Target, a YCII-related domain-containing protein from Bacteroidota: MKKLLIILLLFSGMLAQAQKEDREMTYKEGDVEFHMKMFYMLIFIRGDQSEEFSEKQLFDMQNEHLAHINEMAEAGAVLMAGPFGGDGEKRGILIFDVDTEAEVVEWMKGDPFIQNGRLTYEIHSWWTEKGKCLF

Starting design, a 78-residue minibinder: SKSLSEATQERIREAVKDAELEEGKKGIKYYTVQVKSDDSDDEDDLDTKYYVILDDEGNVQVAKVVDGDVRQYPLKLK

Structure prediction before any mutation:
């Protein structure tokens, strides 16, 4: 979908003005209609690792972290989750289907790595074409 | 994206046969095993501890704690 990527880059100023409280937008480029929806993309970032935990504590926190992500998915708040490869500072992403950034922040209070600061995050408004699937 | 060597995976599969199933927080079921590992960052002084995690669909993940991080790898038990 080469036209989608080009149109999104060229219309960034127009998208800012068309991007209201609603998370859906339709616009036309010539004869082509683009049906867009905004999601919140959360990027996990490595936080302060200086507090010492036992191996078992770290294992338990990892399981709680993954279980909380599954809880958010079962509630319909998170549509996709995945780790980045490698050992960089960015650790993974979540894609949220919620109405506000504040709702993302509220959900993230349940993550034990966020609670103890071993992870932090940044949140981005991410527009994509409706109906596309990775698989 | 890196998987454990086949030799390490086979040692884990064998060790699981004699391990007890444990239950951790959130109802997570797992085994704890210690095996020699070709993939250990600790240069193989002794056996490496792995947690072998069963999900609800019968898939298996292996976890190892390294320098305060939990690393996870796929594993087939069949």
């Amino acid at each position: 979908m080469k036209k989608l990527l080009i149109i999104l880059l060229l219309f960034s100023g127009m998208l800012a003005q068309a991007q209201k409280e609603d998370r859906e937008m339709t616009y036309k480029e010539g004869d082509v209609e683009f049906h867009m929806k905004m999601f919140y993309m959360l990027i996990f970032i490595r936080g302060d690792q200086s507090e010492e935990f036992s191996e078992k504590q770290l294992f338990d926190m990892q399981n709680e972290h993954l279980a909380h992500i599954n809880e958010m998915a079962e509630a319909g708040a998170v549509l996709m989750a995945g780790p980045f490869g490698g050992d960089g500072e960015k650790r993974g992403i979540l894609i949220f289907d919620v109405d506000t950034e504040a709702e993302v922040v509220e959900w993230m209070k349940g993550d034990p790595f966020i609670q103890n600061g071993r992870l932090t995050y940044e949140i981005h408004s991410w527009w994509t074409e409706k109906g596309k699937c990775l698989f | 994206s890196k998987s454990l060597s086949e030799a390490t995976q086979e040692r884990i599969r064998e060790a699981v046969k004699d391990a007890e199933l444990e239950e951790g927080k959130k109802g997570i079921k797992y085994y704890t095993v210690q095996v020699k590992s070709d993939d250990s960052d600790d240069e193989d002084d002794l056996d490496t501890k792995y947690y072998v995690i069963l999900d609800d669909e019968g898939n298996v993940q292996v976890a190892k704690v390294v320098d305060g991080d939990v690393r996870q790898y796929p594993l087939k038990l069949k």

The binder lays its strands against a helical stretch of the target, which offers hydrophobic L58 and F59 among polar E55, Q62, N63 and E64. Nearby, the binder's G68 and D69 reach the target's R118 and R46. Every structure and outcome here comes from computation, and none has been measured.

If Y30F, Y51L and V70T are made together, does binding suffer?

Prediction: yes, it suffers. In the starting design, Y30 and Y51 rest on the target's F59, and V70 on its L58 and Q62. A smaller side chain at 51 and a polar one at 70 may weaken that hydrophobic cover, but the variant has no reliable pose, and no single edit can be blamed.

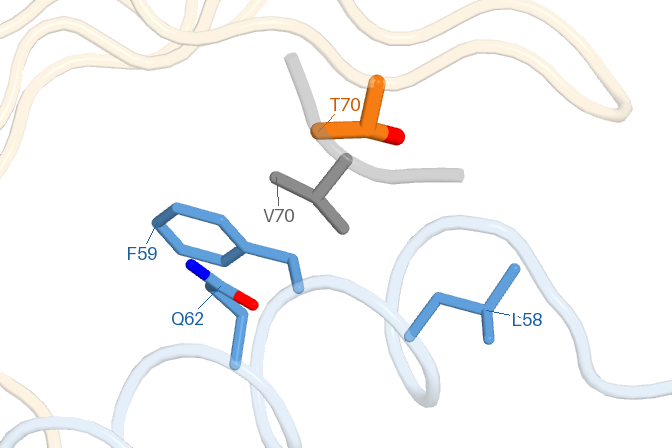
V70T overlaid on the earlier pose near the target's L58, F59 and Q62, with the old side chain gray, the new one orange and target residues blue. Here and below, any dashes link polar atoms that lie close in one sampled model; the discussion ignores those that don't recur across predictions.

Consider K2E. Does it raise, lower or preserve binding?

Prediction: it preserves it. Neither lysine nor glutamate at this loop position keeps contact with the target, which probably explains why reversing the charge matters so little. The starting design remains the incumbent, the best so far.

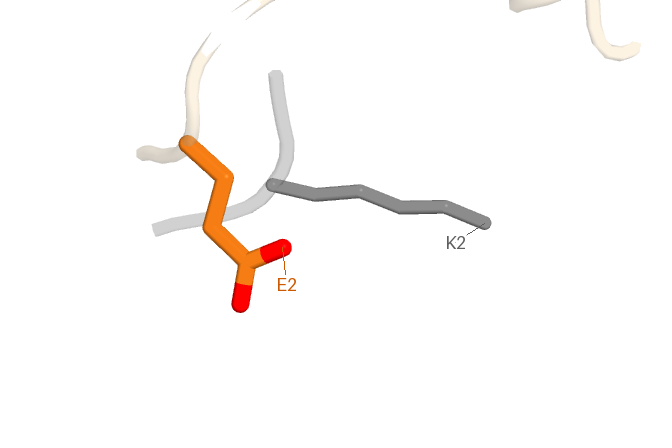
K2E, with no target residue near enough to draw.

Does the D69W variant bind better or worse than the incumbent?

Prediction: better. On the binder's fifth strand, aspartate's salt bridge to the target's R46 gives way to tryptophan packing against the target's R118 and L119. A broad aromatic ring suits both leucine and the flat end of arginine, which may account for the gain. The binder's R71 also picks up a salt bridge to the target's D87. D69W is carried forward.

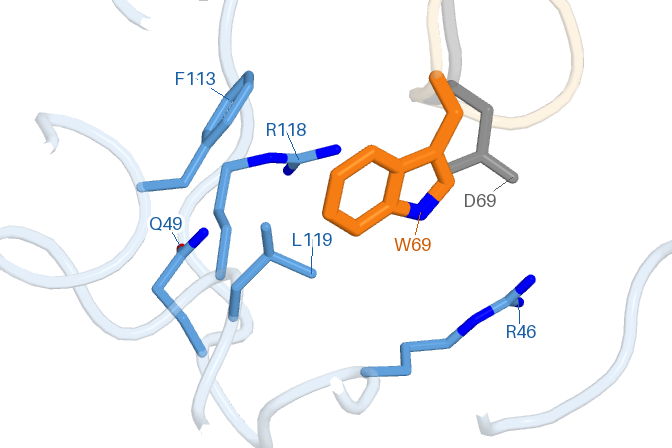
D69W beside the target's R46, Q49, F113, R118 and L119.

Will K49Y with V52T let the binder engage more strongly?

Prediction: yes, more strongly. Both sit on the third strand. K49 only grazes the target's E55, and Y49 has no lasting contact, while T52 brushes the target's F59, which V52 does not. The larger change is around them: the binder's Y50 takes over F59 from Y51 and I53, and its E22 forms a salt bridge with the target's K56. The strand seems to be presenting different side chains. Both edits join the incumbent, with the credit unresolved.

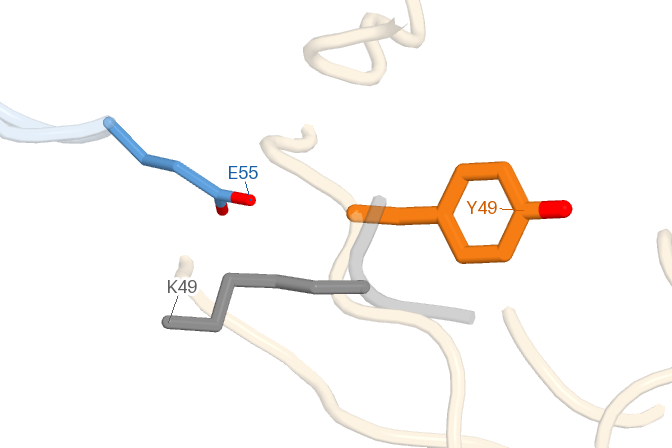
K49Y near the target's E55.

Say we engineer in K26H and T52V. Gain, loss or no real change in binding?

Prediction: a loss. In the binder's loop, H26 keeps lysine's contact with the target's A67 and adds E64. V52 loses the light touch on the target's F59, which passes from the binder's Y50 back to Y51 and I53. This suggests that T52 helps set the strand's arrangement, though K26H could also contribute to the drop.

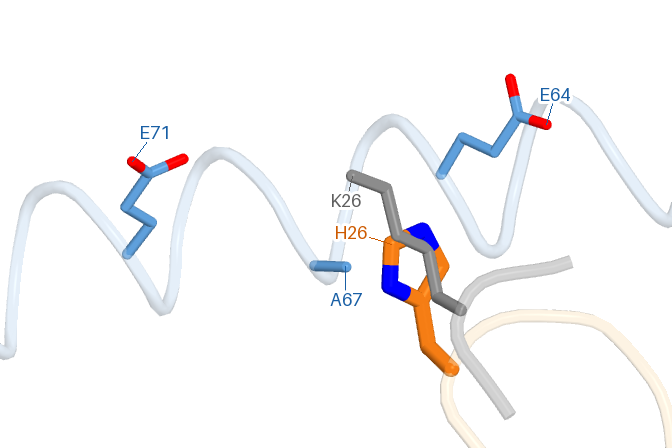
K26H near the target's E64, A67 and E71.

Is the interaction likely to be reinforced by G68Y and W69H?

Prediction: no, it is badly undermined. The incumbent's G68 makes a backbone hydrogen bond to the target's R118, and W69 lies against the target's F113, R118 and L119. Tyrosine may crowd the loop, and histidine offers less hydrophobic surface. The variant cannot be placed with confidence, so both explanations are tentative.

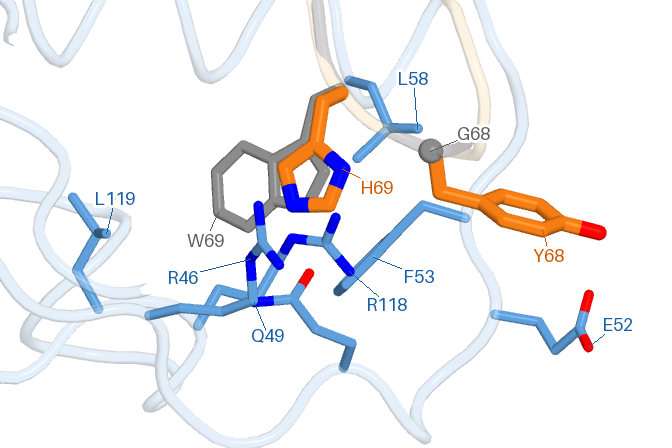
G68Y and W69H among the target's R46, Q49, E52, F53, L58, R118 and L119.

If W69D is made alone, does binding suffer?

Prediction: yes, severely. The restored aspartate forms salt bridges with the target's R46 and R118 but gives up the ring's packing on F113, R118 and L119. In this pose, charge pairing apparently cannot replace that buried surface, so W69 stays.

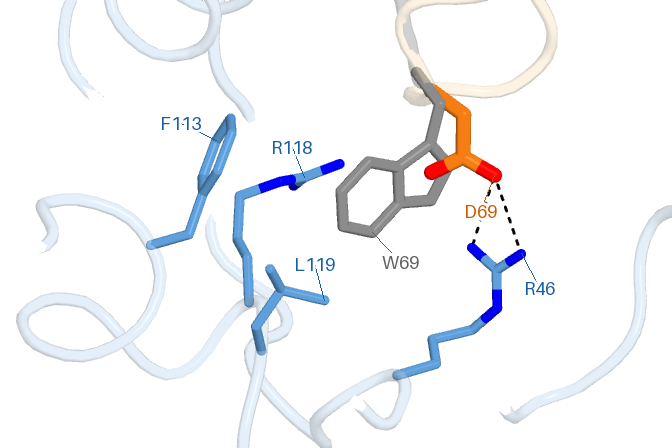
W69D beside the target's R46, F113, R118 and L119.

Consider E22R. Does it raise, lower or preserve binding?

Prediction: it lowers it sharply. On the first strand, E22 pairs with the target's K56, whereas arginine finds no steady partner and is plausibly repelled by the lysine. The binder's K25 and K26 also lose their packing on the target's E64 and A67. W69 gains packing and a hydrogen bond with the target's Q49, evidently too little to compensate.

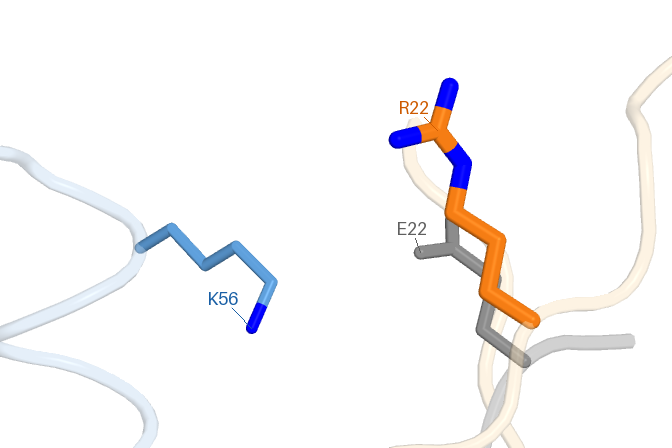
E22R near the target's K56.

Does a variant with Y50H, V65W and V66T bind better or worse?

Prediction: far worse. In the incumbent, Y50 covers the target's F59, fourth-strand V65 sits against the target's E55, and V66 has no steady contact. Histidine may cover phenylalanine less well, and tryptophan may be too large for valine's space. With no dependable pose, the edits cannot be judged separately.

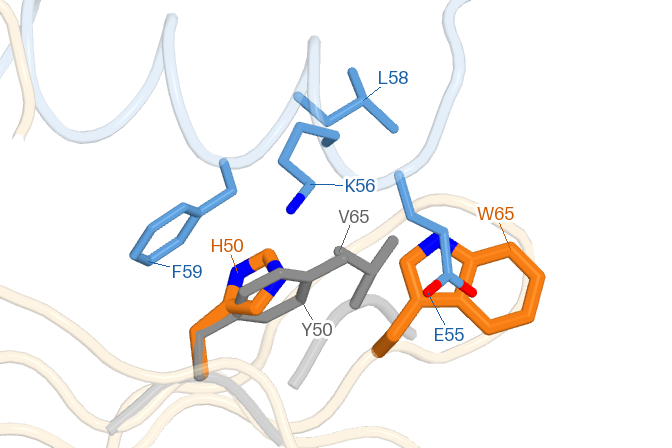
Y50H and V65W overlaid on the earlier pose, with the target's E55, K56, L58 and F59.

Will I28L with V70I let the binder engage more strongly?

Prediction: no, less strongly. On the second strand, I28 leans on the target's N63; L28 makes a backbone hydrogen bond there and packs against the target's L66 and A67. I70 keeps valine's contact with the target's Q62, adding L58 and a backbone hydrogen bond to R91. But the pose shifts, breaking the bridge from the binder's E22 to K56 and moving W69 off R118 and L119 onto the target's R46. Those losses may outweigh the local gains.

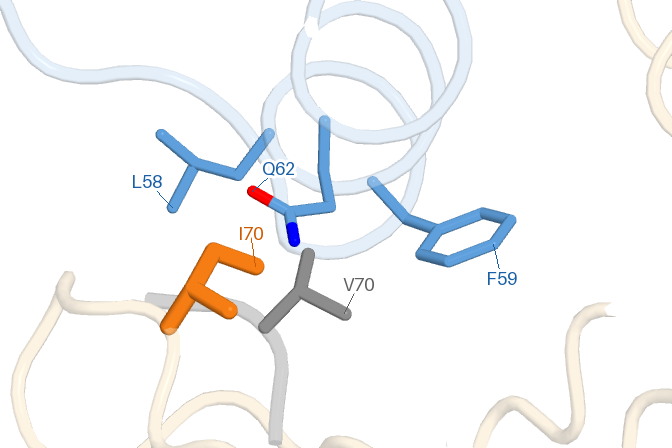
V70I near the target's L58, F59 and Q62.

Say we engineer in G68W. Gain, loss or no real change in binding?

Prediction: a large loss. The backbone hydrogen bond to the target's R118 survives, and the new ring reaches the target's R46 and Q49, but the neighboring W69 no longer packs on R118. The bulk may displace W69, or the loop may need a backbone shape that glycine adopts most easily.

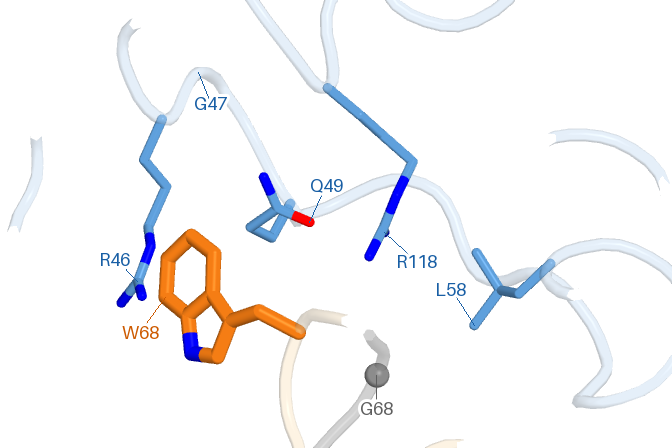
G68W among the target's R46, G47, Q49, L58 and R118.

Is the interaction likely to be reinforced by E22V and G68Y?

Prediction: no, it is greatly undermined. Valine cannot make E22's salt bridge to the target's K56, and tyrosine again puts a ring where glycine's backbone bonds to the target's R118. No trustworthy pose emerges, and either edit could be responsible.

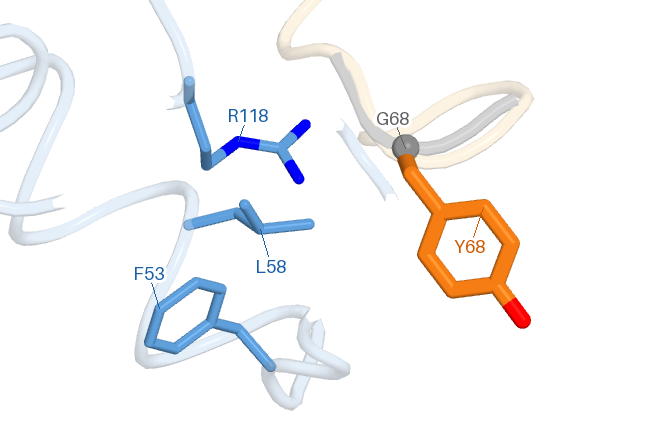
G68Y near the target's F53, L58 and R118.

If Y30F, Y50L and W69D are made together, does binding suffer?

Prediction: no, it improves. The binder settles into a shifted pose. Second-strand Y30 and third-strand Y50 both lie on the target's F59 beforehand; now F30 meets the target's N63, while L50 spans F59, Q62 and N63. D69 gives up tryptophan's patch on the target for salt bridges to R46 and R91, plus packing and a hydrogen bond with Q49.

Elsewhere, the binder's K26 pairs with the target's E71, I28 reaches the target's L66 and A67, and E22 lets go of K56. Since W69D alone is predicted to be very costly, its companions probably allow a fit in which aspartate is better placed. All three edits are carried forward.

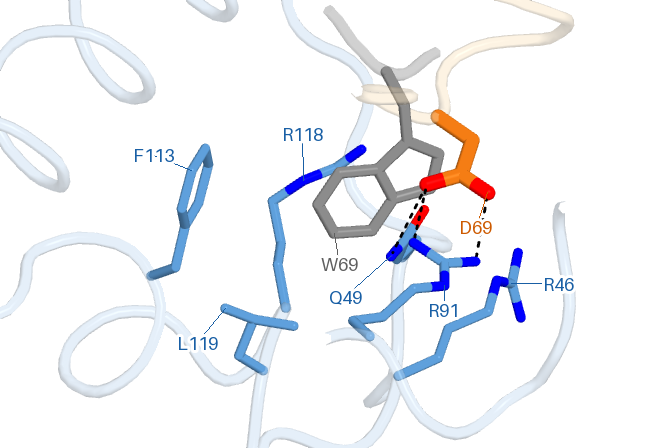
W69D beside the target's R46, Q49, R91, F113, R118 and L119.

Consider K25L, Q61E and R71Y together. Do they raise, lower or preserve binding?

Prediction: they lower it steeply. The binder's K25 and R71 form salt bridges with the target's E64 and D87, and its Q61 rests on the target's L66. The edits remove both positive charges and put a negative one beside a leucine. Any of these could hurt, and the pose is too uncertain to say which does.

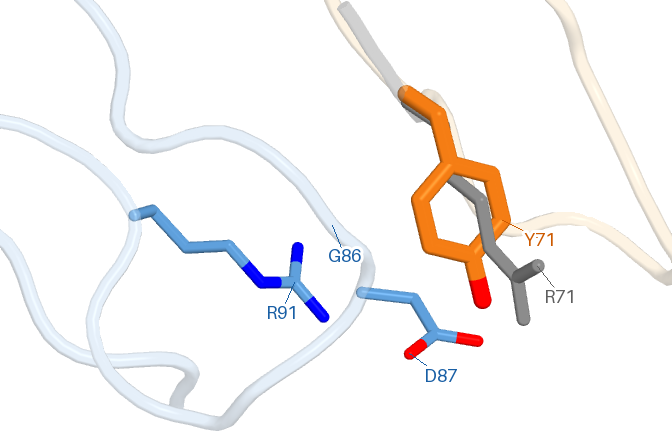
R71Y overlaid on the earlier pose, with the target's G86, D87 and R91.

Does the Q72M variant bind better or worse than the incumbent?

Prediction: much worse. Fifth-strand Q72 hydrogen-bonds to the target's Q62 and packs against both Q62 and P83. Methionine, similar in size but without the amide, keeps only P83. The pose moves, separating the binder's L54 from the target's L66 and its A63 from Q62, and D69 loses its hydrogen bond to the target's Q49. The glutamine pairing seems to hold the wider interface in position.

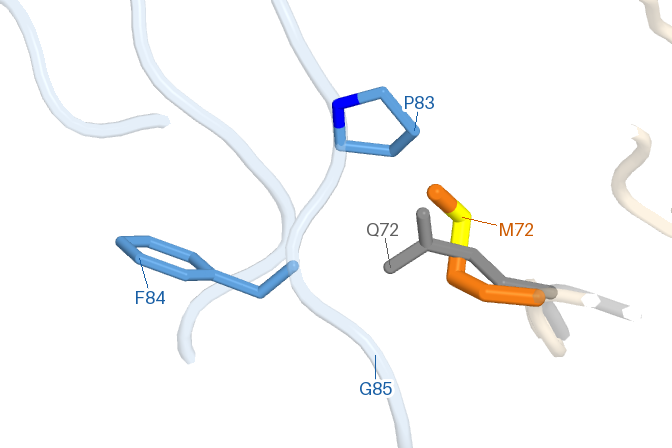
Q72M near the target's P83, F84 and G85, with the old binder overlaid on the new pose.

Will F30V let the binder engage more strongly?

Prediction: no, far less strongly. F30 lies against the target's N63, and the valine variant yields no convincing pose. Valine suits a strand but has much less reach than phenylalanine or tyrosine, so it may leave a gap at the interface or within the binder.

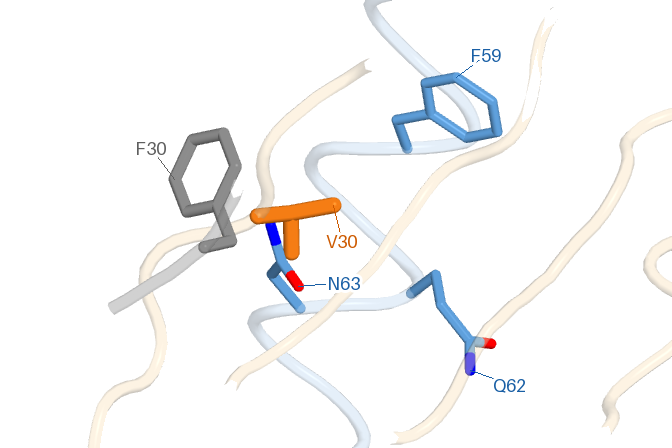
F30V overlaid on the earlier pose, with the target's F59, Q62 and N63.

The best design overall carries Y30F, K49Y, Y50L and V52T, with position 69 back at its original aspartate. Its modelled interface is confident, and it is predicted to bind far better than the start.

Final design: SKSLSEATQERIREAVKDAELEEGKKGIKFYTVQVKSDDSDDEDDLDTYLYTILDDEGNVQVAKVVDGDVRQYPLKLK

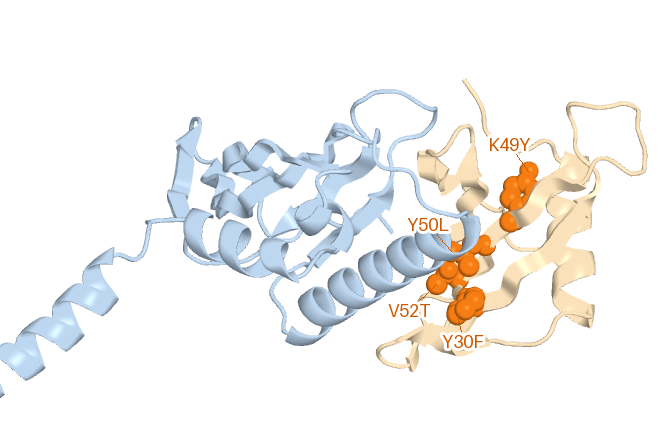
The whole final complex, with the target pale blue, the binder pale orange and side chains that differ from the start as orange spheres.

What does this target want from a binder? The predictions favor mostly hydrophobic cover along its helical face from E55 to A67, supplied by the binder's I28, F30, L50, L54, V65 and V70. They favor an aromatic ring at 30, and polar partners within that cover: the binder's T52 hydrogen-bonds to the target's N63, and its Q72 to Q62.

Around the edge, they favor complementary charges, with the binder's K25, K26 and R71 facing the target's E64, E71 and D87, although these are never tested singly. Position 69 depends on the pose. Tryptophan suits it against the target's R118 and L119, while aspartate suits it once F30 and L50 are present and it can pair with both R46 and R91.

The predictions argue against a bulky ring in place of the binder's G68, valine at 30, losing the amide at 72, and a positive charge facing the target's K56. They also caution against judging an edit by its new contacts alone, since a side chain can touch more of the target while its neighbors lose their hold.